Swapping residues in a nanobody against a GOLD domain

A phenylalanine lying among tyrosines marks the strands that form this site on a GOLD domain-containing protein from Flavobacteriales. The binder is a nanobody, numbered sequentially along its chain rather than by an antibody scheme. All structures and binding effects here are computed, and none is measured.

Target sequence: MTTLLSCSLDEPDRYNFYVLPVESYTMPSTFKVGASHKIELKYQRPTVCYNYGGVYYVYGTGADSFTRTIGINANTKVGEVCTEELPPLSDASFNFVPQETGNYKFKFYKGKGPDPDDATKEIDIFEEVAVVVTQ

Starting nanobody: EVQLQESGGGLVQAGGSLRLSCAASGSISGVFPMGWYRQAPGKQREVVAVIFSDGNTFYVDSVKGRFTISRDNAKNTVYLQMNSLKPEDTAVYYCNVRPGPSSSPEEWGKGTLVTVSS

In silico complex, binder last:
């Protein structure tokens, strides 16, 4: 018991929370209002200790109501010892069910990078893809 | 620029309940993930619960089944219903919003103190 008192058995587990980049995506060729469209994703876990937490999926309001931002929710347990070996790419997916026709924009998160307007700052980098939804 | 205001903290007996609220104001152009964190004296701030834009949730194991996170998008408000409170739940509770995937947690409230007496 005494050696376990210095371990997580005596304290609640703590977690770090991340949004991982989308490595690649696969989409249907056409999008129809009211229909369900499966979007498939590949992502890279930095280690096998990153736990999948679902697709990060943020939709806008007002002027941004046709924008969808996509990433991968993940968490790690604080204090877990993990190998640095890179696991294979992992799969995720979500369904897109648009309620209006129009020109949608998917923003796939690609990780952090320098701000093009201020090299001293880092910002989130996105790959933007137009998605046209018809009747 | 987003401002966050927590409320609902207080003193409660073990086994009791509290409901925390966090109202977001300022320029909000989407439905972003929001969460509750807590910090006990001498401890690091830890995640308690997160609610994502699609309504999915995450809970730390120590609160599963006792705490429920929810949101009201019309009011830009996130809630934490805390039931079956224990003395180890005593902490300052903070809410946050994540306007981007790796956004800094600088979008934090000032916190609300929850004290659970035995």
């Amino acid at each position: 018991m005494t050696t376990l008192l210095s371990c997580s058995l005596d304290e609640p587990d703590r977690y770090n929370f991340y949004v991982l980049p989308v490595e690649s995506y696969t989409m249907p060729s056409t999008f129809k209002v009211g229909a369900s469209h499966k979007i498939e994703l590949k992502y890279q876990r930095p280690t096998v200790c990153y736990n999948y937490g679902g697709v990060y999926y943020v939709y806008g309001t007002g002027a941004d109501s046709f924008t969808r931002t996509i990433g991968i929710n993940a968490n790690t347990k604080v204090g877990e010892v993990c190998t640095e070996e890179l696991p294979p790419l992992s799969d995720a997916s979500f369904n897109f069910v648009p309620q209006e026709t129009g020109n949608y924009k998917f923003k796939f998160y690609k990780g952090k990078g320098p701000d093009p307007d201020d090299a001293t700052k880092e910002i989130d980098i996105f790959e933007e893809v137009a998605v046209v939804v018809t009747q | 620029e987003v401002q966050l205001q927590e409320s609902g903290g207080g003193l409660v007996q073990a086994g009791g309940s509290l409901r925390l609220s966090c109202a977001a104001s300022g320029s909000i152009s989407g439905v972003f993930p929001m969460g509750w964190y807590r910090q006990a004296p001498g401890k690091q701030r830890e995640v308690v619960a997160v609610i994502f834009s699609d309504g999915n949730t995450f809970y730390v194991d120590s609160v599963k089944g006792r705490f429920t996170i929810s949101r009201d998008n019309a009011k830009n408000t996130v809630y934490l219903q805390m039931n079956s409170l224990k003395p180890e739940d005593t902490a300052v509770y903070y809410c946050n919003v994540r306007p981007g995937p790796s956004s800094s947690p600088e979008e934090w409230g000032k916190g609300t103190l929850v004290t659970v007496s035995s």

Each trial makes one or more swaps in the nanobody and compares the result with the reference, the best design so far.

Trial 1. Q: In CDR3, binder Pro101 rests against target Val19, Tyr109, Asp124 and Phe126. What does P101R do? A: Predicted binding is greatly reduced, and the starting design remains the reference. No reliable pose emerges. Although Asp124 offers an opposite charge, a long, charged arginine probably suits this mostly hydrophobic patch poorly.

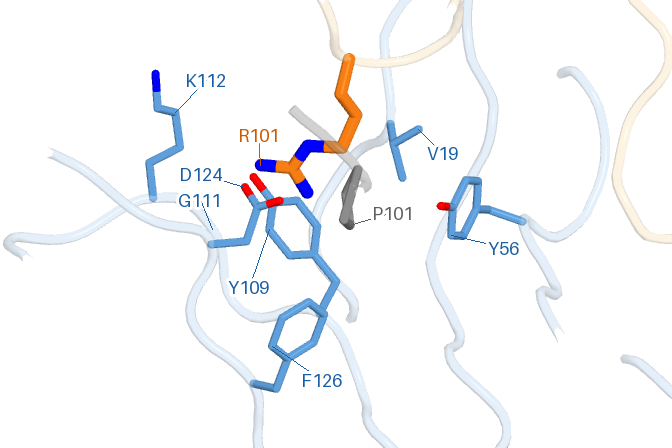
P101R overlaid on the earlier pose near target Val19, Tyr109, Asp124 and Phe126, with the old side chain gray, the new one orange and target residues blue. Only one of the repeated predictions is pictured each time, with dashes for its possible hydrogen bonds; the text follows the consensus of the predictions, so the two can differ.

Trial 2. Q: Binder Ser29 makes a backbone hydrogen bond with target Thr61, Gly30 grazes target Tyr59 to Thr61, Phe58 lies on target Tyr15 and Phe17, and Pro101 sits as before. How does S29P/G30I/F58W/P101Y fare? A: It ranks far lower and is dropped. The complex cannot be modelled with confidence, and no one swap can be blamed.

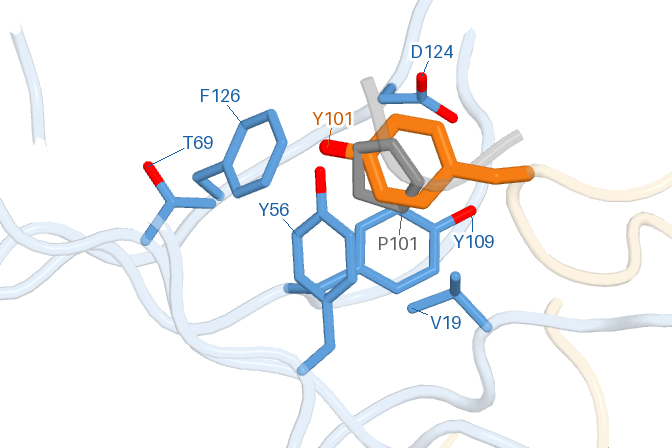
P101Y with target Val19, Tyr56, Tyr109 and Phe126.

Trial 3. Q: Binder Val31 leans on target Tyr59 and pairs with its backbone, while Arg98 brushes target Phe17 and Tyr56. What if these change along with Ser29 and Phe58, in S29D/V31Q/F58L/R98V? A: Predicted affinity falls sharply, so the reference stands. The pose is again uncertain, and the effects of the swaps cannot be separated.

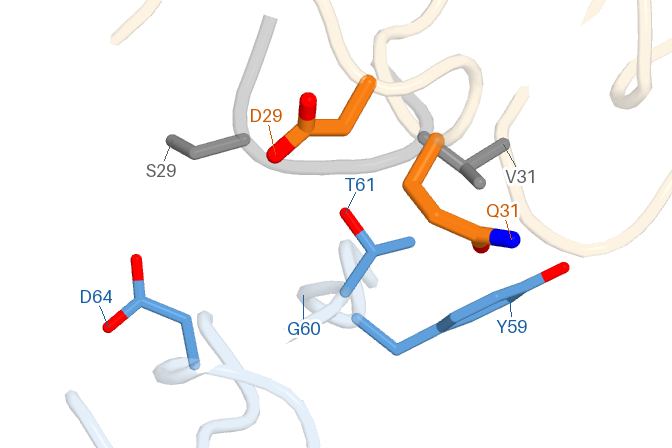
V31Q and S29D overlaid on the earlier pose near target Tyr59, Gly60 and Thr61.

Trial 4. Q: F58Y adds only a hydroxyl to the CDR2 ring that meets target Tyr15 and Phe17. What follows? A: The swap is predicted to weaken binding greatly and is discarded. With no dependable pose, we can only infer that this aromatic contact lacks room or a partner for a polar group.

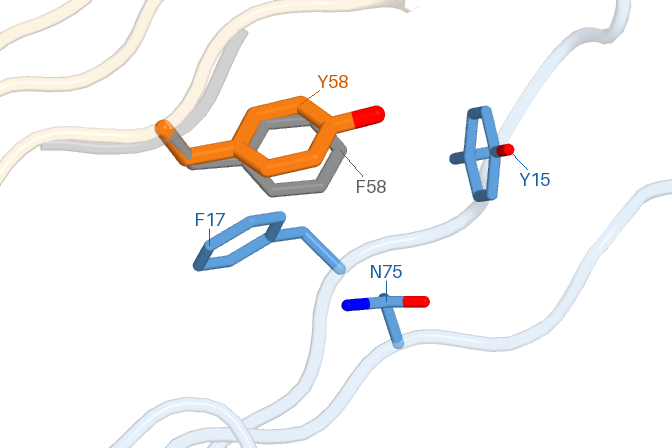
F58Y overlaid on the earlier pose beside target Tyr15, Phe17 and Asn75.

Trial 5. Q: Binder Pro99, in CDR3, only skims target Tyr56. What comes of P99L? A: Predicted binding is improved, and this becomes the reference. Leu99 makes no lasting contact with the target, so contacts do not explain the gain. Removing proline's backbone constraint may let the loop settle differently.

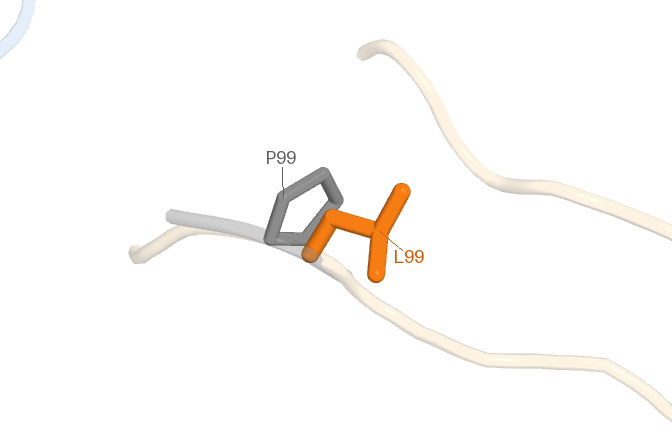
P99L, with no target residue close enough to be drawn.

Trial 6. Q: In CDR1, binder Phe32 presses on target Val58. How does F32M, a flexible hydrophobic chain in place of a ring, compare? A: It is inferior by the score and is not kept. Met32 still meets Val58, leaving no evident reason for the drop.

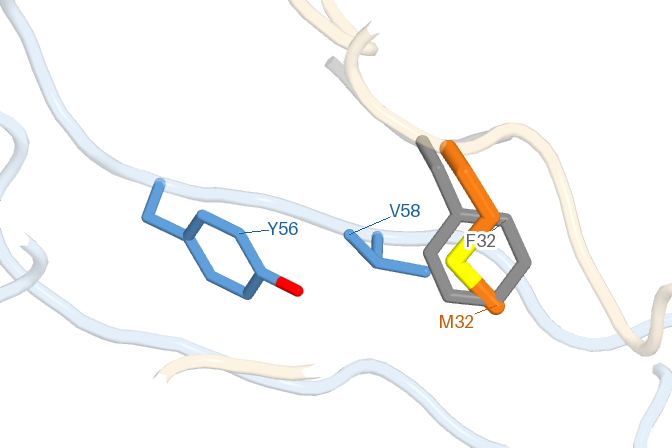
F32M beside target Tyr56 and Val58.

Trial 7. Q: Binder Pro101 now touches target Tyr56 as well as Val19, Tyr109, Asp124 and Phe126. What happens when P101G removes its ring? A: Predicted affinity falls steeply, and proline stays. No trustworthy pose is found. Glycine offers neither a packing surface nor rigidity, and the site plausibly needs a compact residue with both.

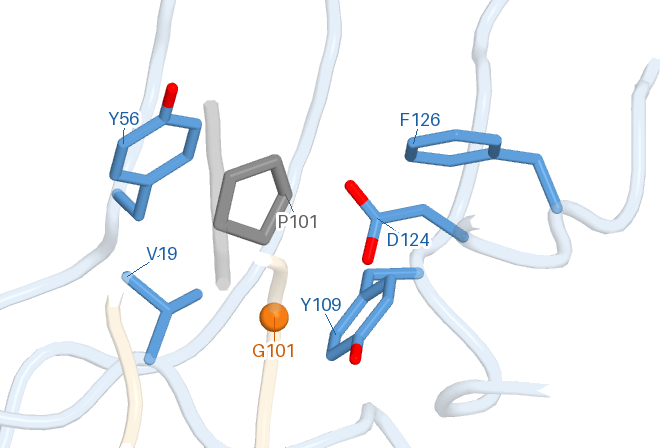
P101G with target Val19, Tyr56, Tyr109, Asp124 and Phe126.

Trial 8. Q: Binder Val31 touches target Tyr59 through both side chain and backbone. What does V31W bring? A: The variant ranks lower and is set aside. Trp31 lies against Tyr59, but the backbone hydrogen bond disappears, as does contact between binder Ser53 and target Val58. The bulky ring may hold CDR1 away from the target's backbone.

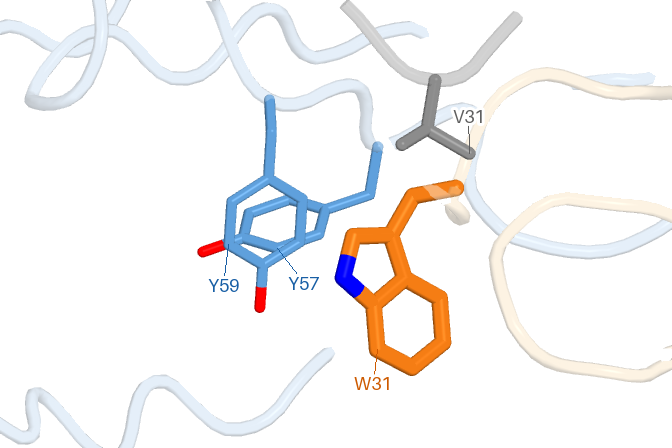
V31W next to target Tyr57 and Tyr59.

Trial 9. Q: What is the effect of F58E, which puts an acid where binder Phe58 meets target Tyr15 and Phe17? A: Predicted binding is heavily reduced, so the reference holds. The binder has no well-defined placement. As with tyrosine, the likely trouble is polarity against aromatic rings, here compounded by charge and the loss of the binder's own ring.

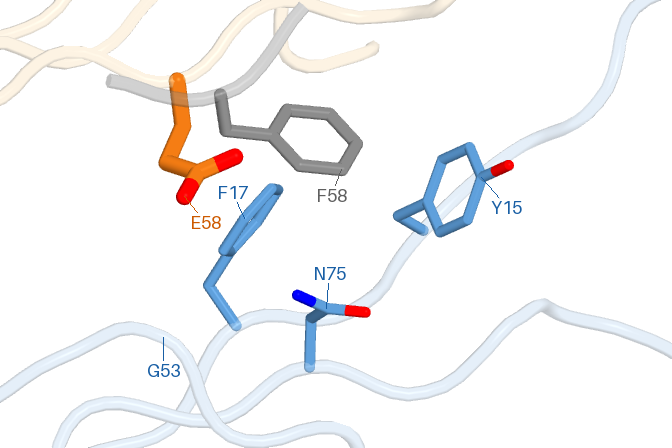
F58E with target Tyr15, Phe17 and Asn75.

Trial 10. Q: V31S places a small polar residue where binder Val31 packs and pairs with target Tyr59. How does it rank? A: Far higher, making it the new reference. Ser31 touches target Val58 and Tyr59 and hydrogen-bonds to the Tyr59 backbone. Binder Ser29 trades its bond with target Thr61 for one to that same backbone. Further off, binder Val60 and Ser103 reach target Asp13 and Ile123 respectively, while Ser53 leaves Val58. A small hydroxyl-bearing side chain seems to let CDR1 nestle where tryptophan cannot.

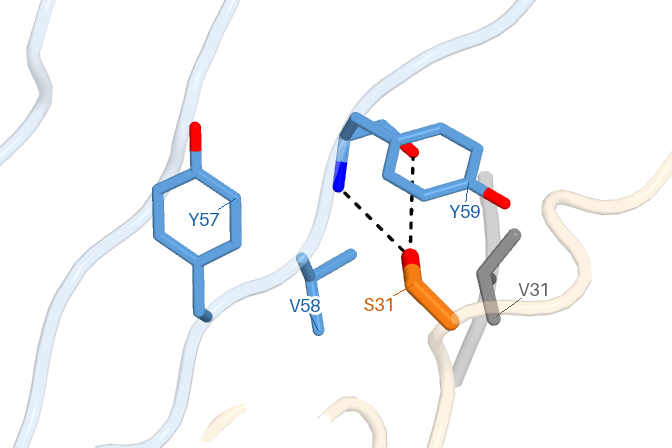
V31S alongside target Tyr57, Val58 and Tyr59.

Trial 11. Q: With Ser31 next door, binder Phe32 still rests on target Val58. What does F32M do in this setting? A: Predicted binding is essentially unchanged, and the reference is retained. Met32 keeps the Val58 contact. Binder Arg98 gains a hydrogen bond to the backbone of target Phe17, while Ser103 loses its hold on target Ile123 and Asp124. Comparison with trial 6 suggests that this swap's cost depends on its neighbours.

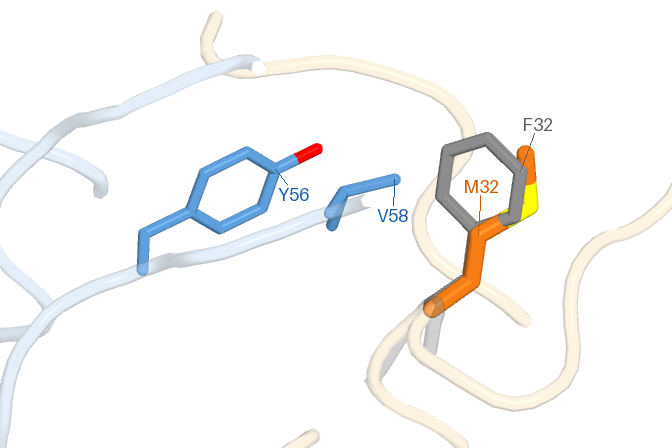
F32M near target Tyr56 and Val58.

Trial 12. Q: Binder Ser31 engages target Val58 and Tyr59, Pro101 occupies the patch around target Tyr109, Ser104 grazes target Asp124, and Asn56 has no stable partner. What about S31W/N56Y/P101W/S104K? A: It is far inferior by the score and goes no further. No credible pose results. Earlier trials make bulk at 31 and the loss of Pro101 suspects, though neither is isolated here.

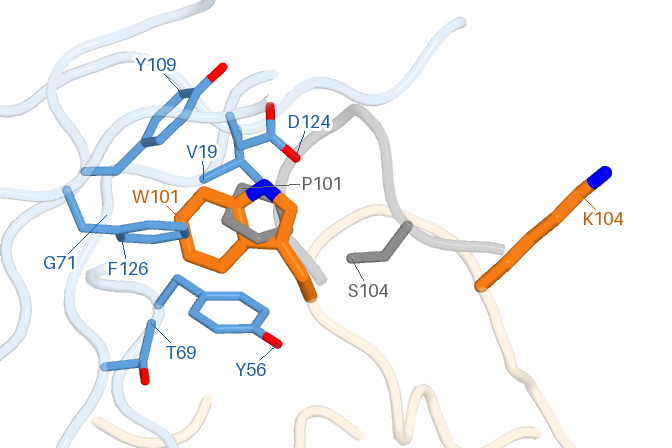
P101W and S104K with target Val19, Tyr56, Tyr109, Asp124 and Phe126.

Trial 13. Q: Binder Gly30, in CDR1, makes only glancing contact with target Tyr59. What does G30S change? A: Predicted affinity stays about level, so glycine is kept. Ser30 hydrogen-bonds to Tyr59, while binder Val60 loses target Asp13. A new hydrogen bond need not be a net gain, perhaps because it merely replaces bonds to water.

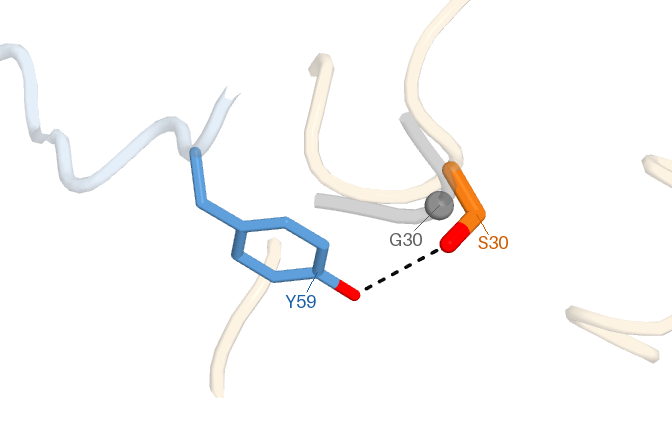
G30S beside target Tyr59.

Trial 14. Q: Binder Pro101 has target Tyr56, Tyr109 and Phe126 among its neighbours. How does P101F fare in this aromatic company? A: It ranks much lower and is dropped. Phe101 keeps those rings and Val19, and reaches target Thr69 instead of Asp124. Binder Ser102 loses its contact with target Lys112 and its backbone bond to Asp124, and Val60 slips off target Asp13. The larger ring probably displaces the loop.

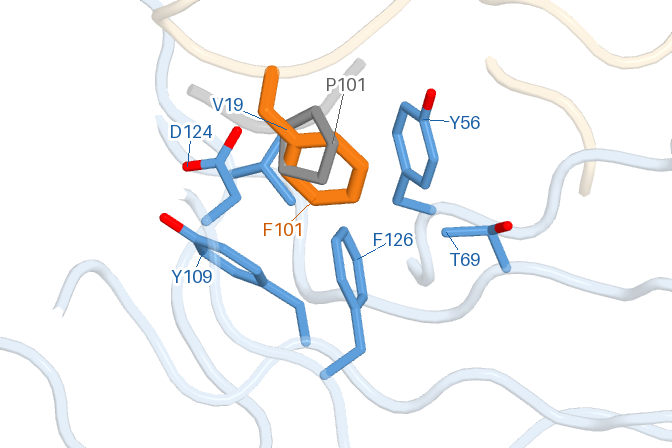
P101F among target Val19, Tyr56, Thr69, Tyr109 and Phe126.

Trial 15. Q: Binder Phe32 touches target Val58, Ser53 in CDR2 hydrogen-bonds to the backbone of target Tyr57, and Pro105 and Glu106 in CDR3 have no lasting partners. What does F32M/S53G/P105D/E106Q yield? A: The set is predicted to strengthen binding and becomes the reference. Met32 stays on Val58, Gly53 and Gln106 make no stable contacts, and Asp105 sits near the like charge of target Asp124. In the framework, Val60 gains target Tyr15, and the backbones of Asp61 and Ser62 bond to target Asp13. Binder Glu46, Ser102 and Ser103 lose packing against target Pro12, Lys112 and Ile123 respectively. The binder may have shifted favorably, but no single swap earns the credit.

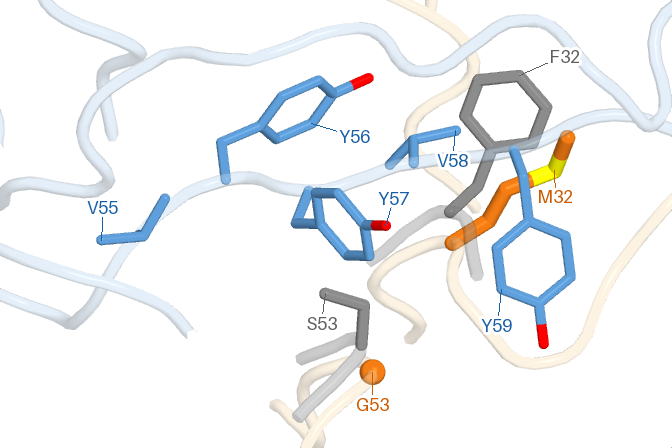
F32M and S53G along target Val55 to Tyr59.

Trial 16. Q: In this reference, binder Pro101 lies against target Val19, Tyr109 and Phe126. What does the aliphatic swap P101L do? A: Predicted binding is much reduced, and proline remains. Leu101 adds contacts with target Tyr56 and Asp124, yet binder Glu46 leaves target Arg14, and Asp61 and Ser62 lose their backbone bonds to target Asp13. Hydrophobicity alone appears insufficient, and proline's shape may position the whole binder.

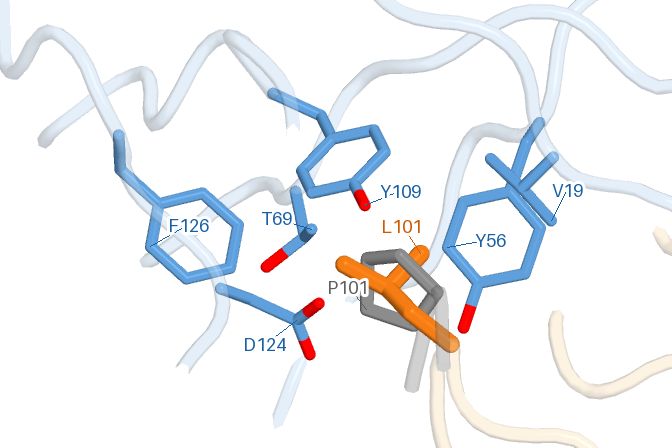
P101L with target Val19, Tyr56, Tyr109, Asp124 and Phe126.

Trial 17. Q: Binder Met32 touches target Val58, Gly53 has no steady partner, Leu99 now skims target Tyr56, and Asp105 is near target Asp124. What if M32F/G53S/L99P/D105P restores their starting residues? A: Predicted affinity falls a long way, and the reference stands. Ser53 regains its bond to target Tyr57, the charge pairing at 105 is gone, and Glu46 again meets target Pro12. However, binder Ser29 stops packing on target Tyr59, and the backbone bonds from Asp61 and Ser62 to target Asp13 vanish. Undoing the helpful P99L may contribute, but is not tested alone here.

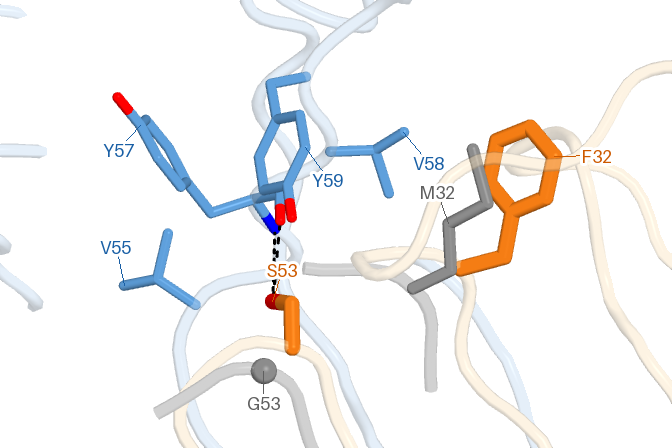
M32F and G53S near target Val55, Tyr57, Val58 and Tyr59.

The best design is that of trial 15. It carries V31S/F32M/S53G/P99L/P105D/E106Q, ranks far above the start and has a confidently predicted interface.

Final nanobody: EVQLQESGGGLVQAGGSLRLSCAASGSISGSMPMGWYRQAPGKQREVVAVIFGDGNTFYVDSVKGRFTISRDNAKNTVYLQMNSLKPEDTAVYYCNVRLGPSSSDQEWGKGTLVTVSS

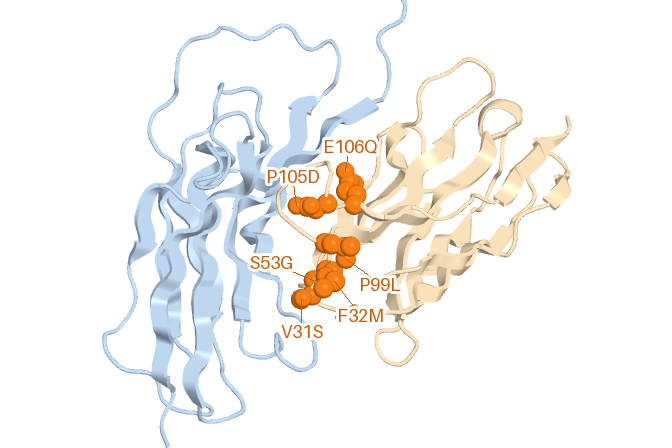
The whole final complex, with the target pale blue, the binder pale orange and side chains that differ from the start as orange spheres.

What, then, does this target want? The predictions favor a compact, rigid proline at binder position 101 against target Val19, Tyr109 and Phe126, and phenylalanine at 58 against target Tyr15 and Phe17. At 31 they favor a small serine that, with Ser29, bonds to the backbone of target Tyr59. Position 32 covers target Val58 with a hydrophobic side chain, either phenylalanine or methionine once Ser31 is present, and leucine is preferred to proline at 99. Backbone bonds from binder Asp61 and Ser62 to target Asp13 accompany the best design, though their worth is not isolated.

The predictions disfavor replacing Pro101, whether with a charged, tiny or larger hydrophobic residue, adding a hydroxyl or acid at 58, and putting tryptophan's bulk at 31. They also caution against prizing an extra local contact when contacts elsewhere are lost.